Scientist: The binder, an antibody Fv, covers a mostly helical patch and its neighbouring loops on a DUF4406 domain-containing protein from Mucilaginibacter.

The target sequence is MITEIQNIAARLAENTQDKPVIYVAGKVTGMDYSEAYNNFKVKQIELEEKGYFVLNPCDLVASDLNNWKREMRVALVALVCARYLALLPNWYLSPGAKLERSLAMILGISIIAD

The starting heavy and light chains are VH: QVQLQESGPGLVAPSQSLSITCTVSGFSLTSYGVNWVRQPPGKGLEWLGMIYIAGITQYNSALKSRLSISKDNSKSQVFLKMNSLHTDDTARYYCARDKVGYMDYWGQGTTLTVSS VL: DIVLTQSPASLSASVGETVTITCRASGNVGNLLAWYQQKQGKSPQLLVYYANKLADGVPSRFSGSGSGTQYSLKINSLQPDDFGSYYCQHFKRSPLTFGGGTKLEIK

In silico complex, binder last:
Amino acid sequence: MITEIQNIAARLAENTQDKPVIYVAGKVTGMDYSEAYNNFKVKQIELEEKGYFVLNPCDLVASDLNNWKREMRVALVALVCARYLALLPNWYLSPGAKLERSLAMILGISIIAD
Amino acid sequence: QVQLQESGPGLVAPSQSLSITCTVSGFSLTSYGVNWVRQPPGKGLEWLGMIYIAGITQYNSALKSRLSISKDNSKSQVFLKMNSLHTDDTARYYCARDKVGYMDYWGQGTTLTVSS
Amino acid sequence: DIVLTQSPASLSASVGETVTITCRASGNVGNLLAWYQQKQGKSPQLLVYYANKLADGVPSRFSGSGSGTQYSLKINSLQPDDFGSYYCQHFKRSPLTFGGGTKLEIK
């Protein structure tokens, strides 16, 4: 867990141009991993083209499908570092993405939908 | 300048194990995943597997029981291990940088011959 | 596994001709398809990604098209440097697979 938190901090340090930080949420569990990964990376590229600095949980959280609670705790650390939340179209099928959306609403993290 | 370079043993006996190293430069293994692809002489390309940025691995279904992919980010190295070699494993082995499921940069490849 | 079937398996054409290579997927891969060129004795090189987007440095005489299960790579005004093998590859889901290849021989 410390290593993943250090990776989040290292990623944030790459934002040397002070671009608005956006976190991407969507379904991973129950999908083919390469399909889920592609959904997040395509969205990341789109958001980067729009001038955002993207936090992509697929690259920041070591995936261990047997430890969803630990992975979610690390993902939430990345979320709270963001100013914006982008939701993938399948977010409503994911308990984790629903939690991230609810937390964003409570914390005043601005939600960007398609 | 993005580069990938494979290095391996060249010649290995049947039933032995293969270890091939992909050394990358011009990009970080913390920013890109890496695919492994092989090509038997005179034949097409066969995807073997890949390792993602976060360390998740995926493998060709037919070869999964014999393959292991790992990496060392600090050394800029990705490792392919294959057990229980057959003569049919004779091929040129490539590593290639993963973009988003497609491979934008390839190494030169290293030839493995499995022969007694 | 999604199987990619390329046709033709081999093809001969003259410089200046236009050729089309096809790739058929056994299941829907959407736009998650790439094309690679492999010249004799060389590594593969990316030509097209997302079915129709040219990779950096690829001449505009190359174009990709298609969606769903049917895809084409078109080479306009064929040049001597274009001979070699061409492969489609999907990245819809694991495992990733390549087509069987198309060998393009210049007359």

Colleague: Residues are numbered sequentially along each chain. The structures and binding effects here all come from computation, and none is an experimental measurement.

Scientist: Take heavy Y52K with light S94R. Heavy Tyr52 rests against the target's Tyr33 and Tyr37, and light Ser94 makes a backbone hydrogen bond with its Asp32. Is predicted binding increased, decreased or unchanged?

Colleague: Greatly decreased, and the variant has no reliable docked position. Losing the aromatic packing could hurt, as could fitting a long arginine into serine's space, but the mutations can't be separated here.

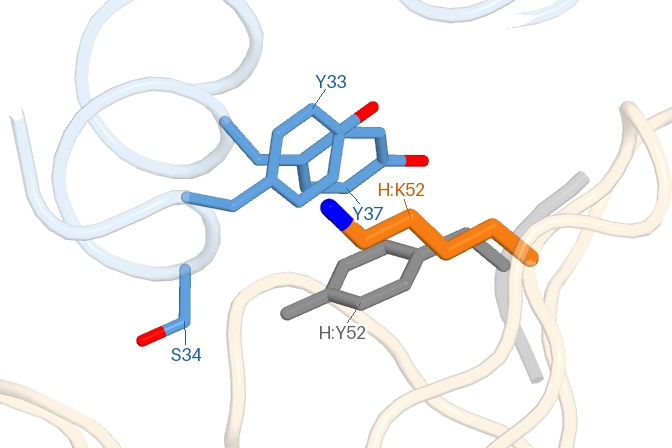
Heavy Y52K overlaid on the earlier pose near target Tyr33, Ser34 and Tyr37, with the old side chain gray, the new one orange and target residues blue. In every panel, a dashed line is a polar contact in that particular model; only those that persist from model to model count as bonds in the text.

Scientist: Heavy Ile53, in CDR-H2, lies against the target's Asp59. Up, down or flat: predicted binding after I53M?

Colleague: Far down. The complex becomes too uncertain to read contacts from. Methionine is also hydrophobic, so isoleucine's compact, branched shape may be what matters.

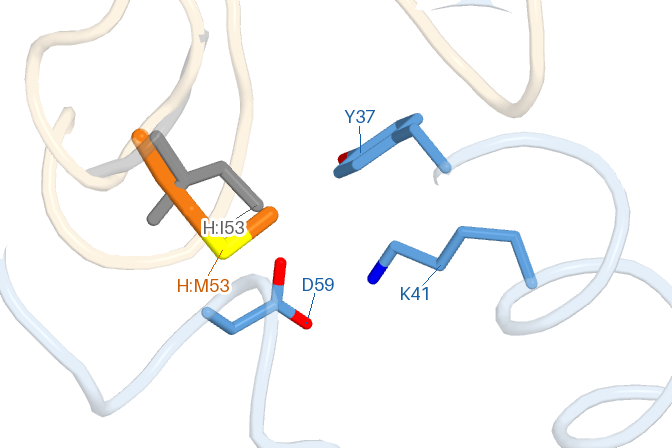
Heavy I53M with target Tyr37, Lys41 and Asp59.

Scientist: Assume heavy I53Y/I56V is introduced. Ile53 meets Asp59, while Ile56 touches the target's Tyr33 and Ser63. Is binding predicted to drop?

Colleague: Yes, steeply, with no trustworthy pose. I suspect the bulky tyrosine, since position 53 also fares badly with methionine, though this pair doesn't isolate it.

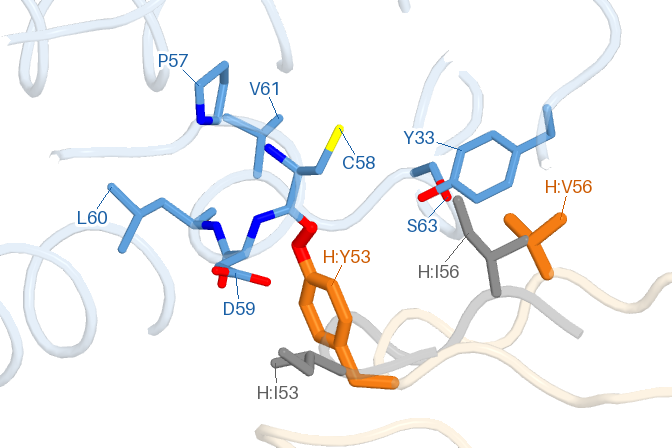
Heavy I53Y/I56V with target residues including Tyr33, Asp59 and Ser63.

Scientist: What's the predicted outcome of heavy Y52L alone, replacing the ring that sits against Tyr33 and Tyr37?

Colleague: A large reduction, and the binder's placement is unresolved. Leucine keeps the hydrophobic character but probably can't reproduce the fit of a flat ring against the two target tyrosines.

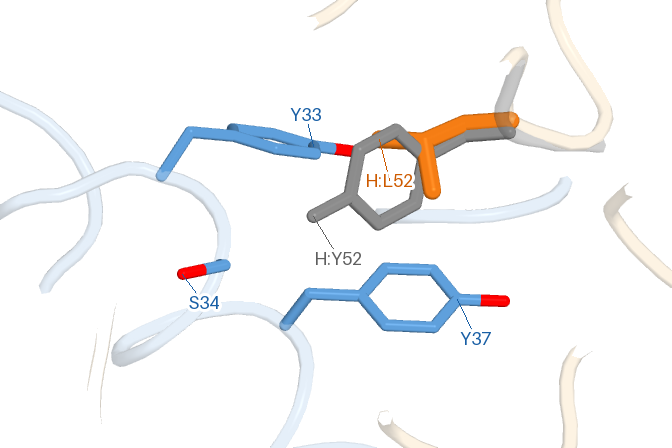
Heavy Y52L overlaid on the earlier pose beside target Tyr33, Ser34 and Tyr37.

Scientist: Heavy I53L swaps the isoleucine on Asp59 for its isomer. How would you classify the predicted effect on binding?

Colleague: Sharply decreased, again without a dependable pose. The size is the same, so branching next to the backbone may be needed, perhaps to shape the loop. The starting design remains the current lead.

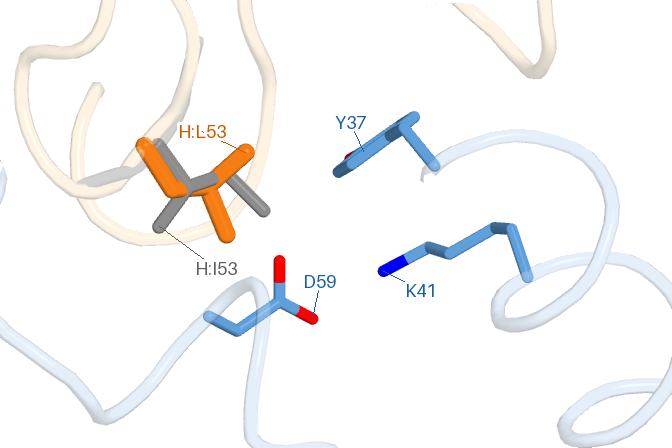
Heavy I53L with target Tyr37, Lys41 and Asp59.

Scientist: Now heavy I56V with light L32F. Ile56 touches Tyr33 and Ser63, while Leu32, in CDR-L1, has no stable contact with the target. Is predicted binding up, down or flat?

Colleague: Well up, and this variant becomes the current lead, carrying both mutations forward. Heavy Val56 keeps the same partners, and light Phe32 reaches the target's Asn38 and Val42. The ring plausibly covers helix surface that leucine misses, although the gain belongs to the pair.

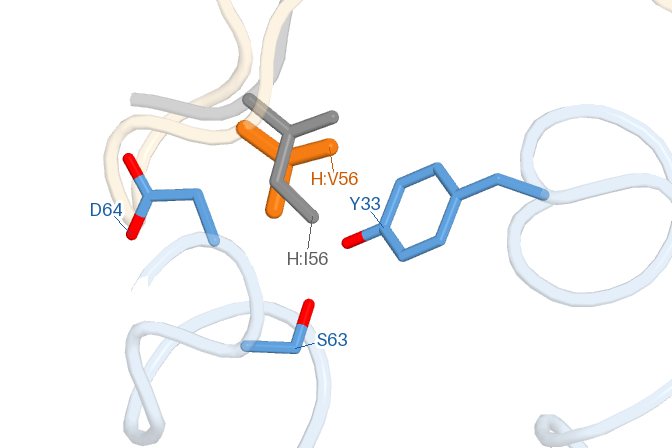
Heavy I56V with target Tyr33, Ser63 and Asp64.

Scientist: Light Arg93, in CDR-L3, leans on the target's Asp32. With R93K, is binding predicted to drop?

Colleague: No, it's predicted to stay about level, so the current lead keeps arginine. Lysine lies against Asp32 too, suggesting that either long, positive side chain suits this acidic spot.

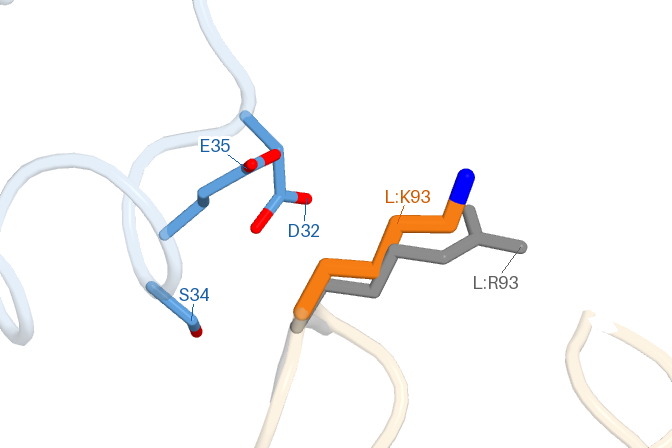
Light R93K with target Asp32, Ser34 and Glu35.

Scientist: In the current lead, heavy Ala54 sits against the target's Asp59 and Ala62. What's the expected binding outcome of A54Y?

Colleague: A severe reduction, with no convincing arrangement of the complex. There is probably too little room for a ring where a methyl group fits.

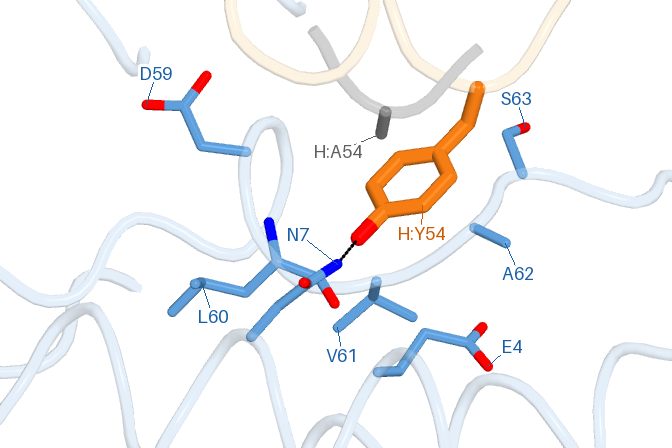
Heavy A54Y with target residues including Asp59, Val61 and Ala62.

Scientist: Light S94F replaces the serine whose hydrogen bond to Asp32 involves the backbone. Is modelled binding increased, decreased or unchanged?

Colleague: Heavily decreased, and the docking is uncertain. A backbone bond needs a close approach, which a large side chain may obstruct.

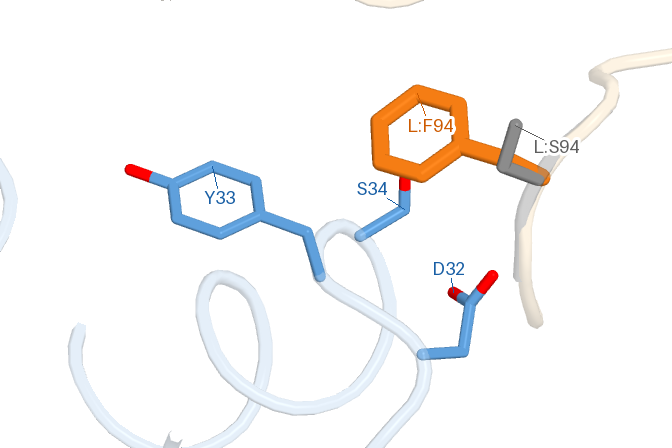
Light S94F overlaid on the earlier pose near target Asp32, Tyr33 and Ser34.

Scientist: Light F32G removes the ring touching Asn38 and Val42. Up, down or flat in the prediction?

Colleague: Down. Glycine makes no lasting contact with the target. That supports a contribution from the phenylalanine's packing, though glycine may also loosen the loop.

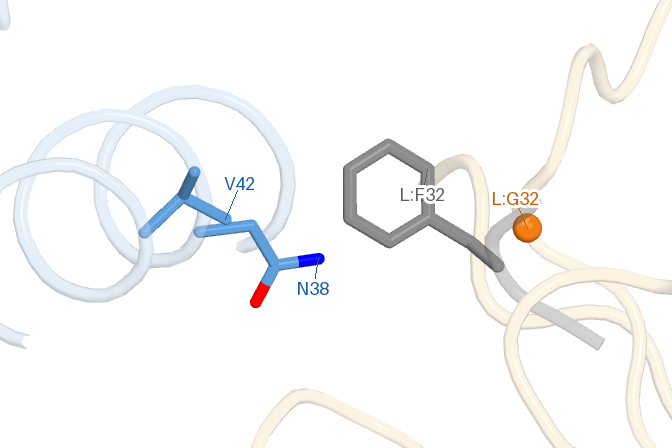
Light F32G with target Asn38 and Val42.

Scientist: Suppose light Ser94, with its backbone bond to Asp32, takes the mutation S94T. Is binding predicted to fall?

Colleague: No, it's expected to hold roughly steady, and serine stays. Threonine trades Asp32 for the target's Ser34, packing against it and hydrogen bonding through backbone and side chain. Elsewhere, heavy Tyr52 loses a hydrogen bond to Ser34, light Phe32 leaves Asn38, and light Lys92 loses its salt bridge to the target's Glu35. The gains and losses seem to cancel.

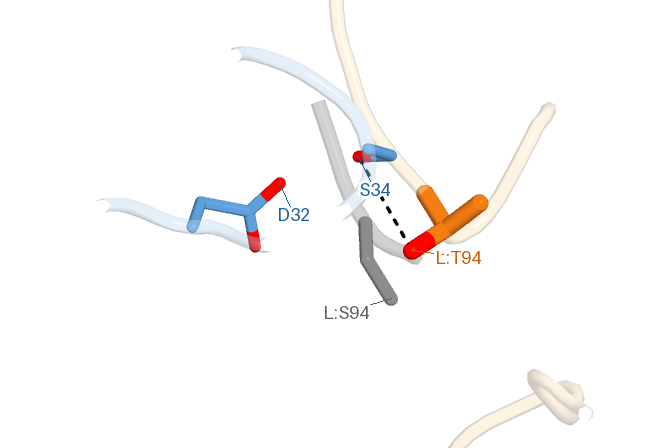
Light S94T with target Asp32 and Ser34.

Scientist: Consider heavy Y52R with light S94K. In the current lead, Tyr52 packs against Tyr33 and Tyr37 and hydrogen bonds to Ser34, while Ser94 bonds to Asp32. What's the predicted outcome?

Colleague: A large reduction, leaving no credible binding pose. Either mutation could be responsible. Long, positive side chains may fit poorly at both sites, even with an aspartate nearby.

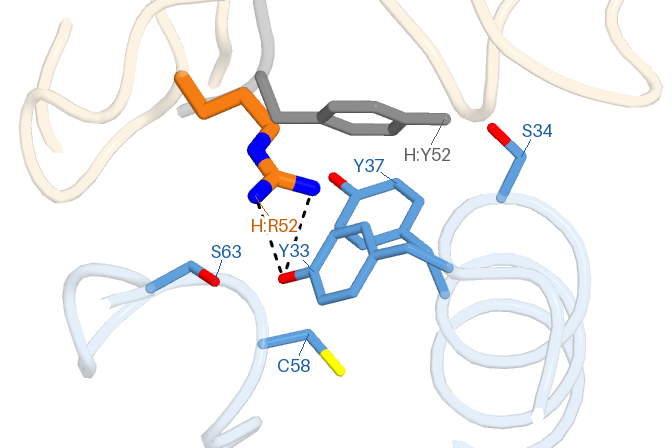
Heavy Y52R with target residues including Tyr33, Ser34 and Tyr37.

Scientist: Light Lys92 forms a salt bridge with Glu35 and a backbone hydrogen bond with Asn38. How do you classify predicted binding after K92Y?

Colleague: Decreased. Tyrosine packs against Glu35 and hydrogen bonds to it, but the charge pairing and the Asn38 bond are gone. Together those losses probably outweigh the new contacts. The salt bridge alone may not explain it, since S94T loses that bridge without a net cost.

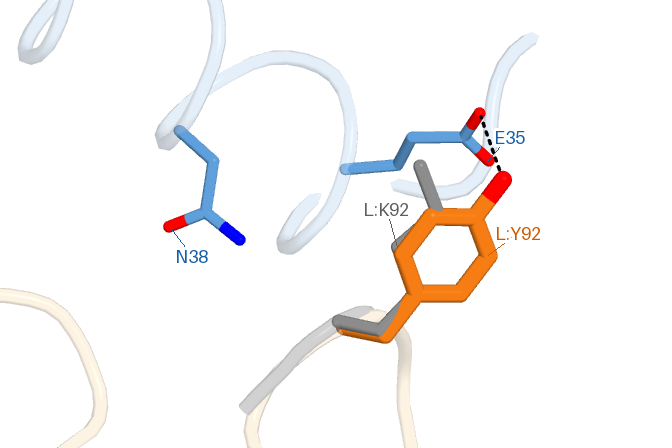
Light K92Y with target Glu35 and Asn38.

Scientist: Heavy A54V enlarges the alanine next to Asp59 and Ala62. Does predicted binding go up, go down or stay flat?

Colleague: It goes down, though less than with tyrosine. Valine keeps both partners and also touches the target's Leu60 and Val61. The wider contact doesn't account for a loss, but it may reflect crowding in a space better suited to alanine.

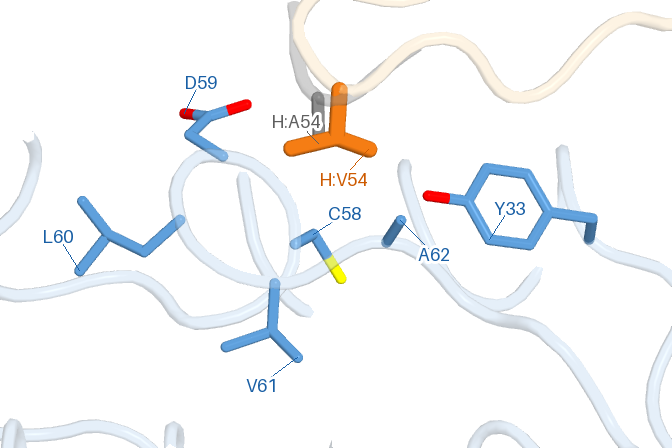
Heavy A54V with target residues including Asp59, Leu60, Val61 and Ala62.

Scientist: Heavy Gly101, in CDR-H3, has no consistent contact with the target. Assume G101N is introduced. Is binding predicted to drop?

Colleague: No, it's predicted to rise substantially, and this variant becomes the current lead. Asn101 hydrogen bonds to the backbone of Ser34 and to Asn38, and heavy Gln58 gains a hydrogen bond to Ser34. A short amide can both donate and accept hydrogen bonds, which likely suits this polar face of the helix.

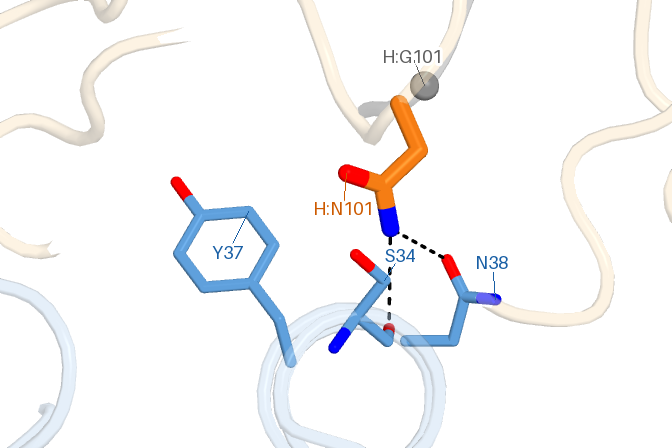
Heavy G101N with target Ser34, Tyr37 and Asn38.

Scientist: What's the modelled binding outcome of heavy Y52W, replacing the tyrosine that packs against Tyr33 and Tyr37 and bonds to Ser34?

Colleague: A large reduction, so tyrosine stays. Tryptophan touches all three residues but lacks the Ser34 hydrogen bond, while light Phe32 gains contact with Val42 and light Ser94 adds a hydrogen bond to Asp32. These contacts don't readily explain so large a drop. The site may need tyrosine's particular size and shape.

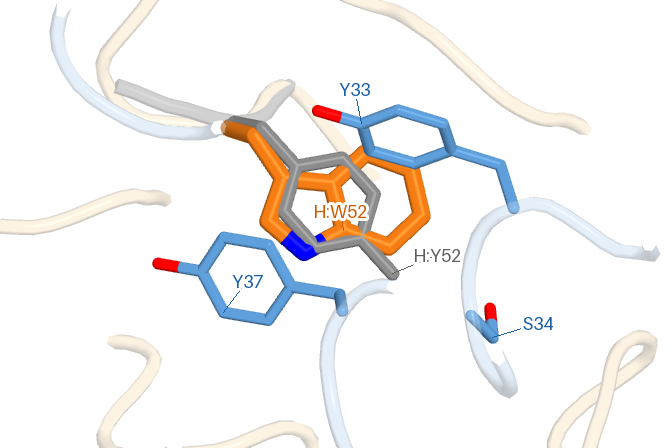
Heavy Y52W with target Tyr33, Ser34 and Tyr37.

Scientist: Which design comes out best overall?

Colleague: The one with heavy I56V/G101N and light L32F. It is predicted to bind far better than the starting design, and its modelled interface is confident.

Its sequences are VH: QVQLQESGPGLVAPSQSLSITCTVSGFSLTSYGVNWVRQPPGKGLEWLGMIYIAGVTQYNSALKSRLSISKDNSKSQVFLKMNSLHTDDTARYYCARDKVNYMDYWGQGTTLTVSS VL: DIVLTQSPASLSASVGETVTITCRASGNVGNFLAWYQQKQGKSPQLLVYYANKLADGVPSRFSGSGSGTQYSLKINSLQPDDFGSYYCQHFKRSPLTFGGGTKLEIK

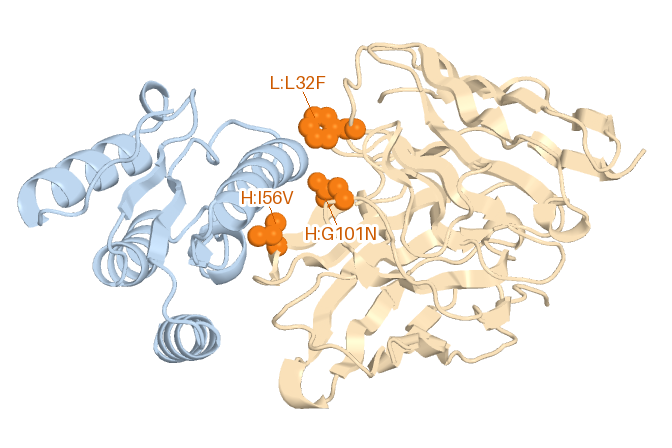
The whole final complex, with the target pale blue, the binder pale orange and the side chains that differ from the start as orange spheres.

Scientist: So what does this target want from a binder?

Colleague: The predictions favor a closely fitted CDR-H2, with tyrosine at heavy 52 against the target's Tyr33, Ser34 and Tyr37, and isoleucine at heavy 53 and alanine at heavy 54 against its Asp59. Valine serves at heavy 56, beside Tyr33 and Ser63.

Along the target's helix, they favor a short amide at heavy 101 for Ser34 and Asn38, and an aromatic ring at light 32 near Asn38. Heavy Gln58, heavy Val100 and light Phe91 also contact this helix, though no variant tests them. Near the acidic Asp32 and Glu35, the preference is for lysine at light 92, arginine or lysine at light 93, and a small serine or threonine at light 94.

The predictions argue against replacing heavy Tyr52 or Ile53, even with close relatives, adding bulk at heavy 54, placing a large side chain at light 94, or giving up the ring at light 32 or the lysine at light 92.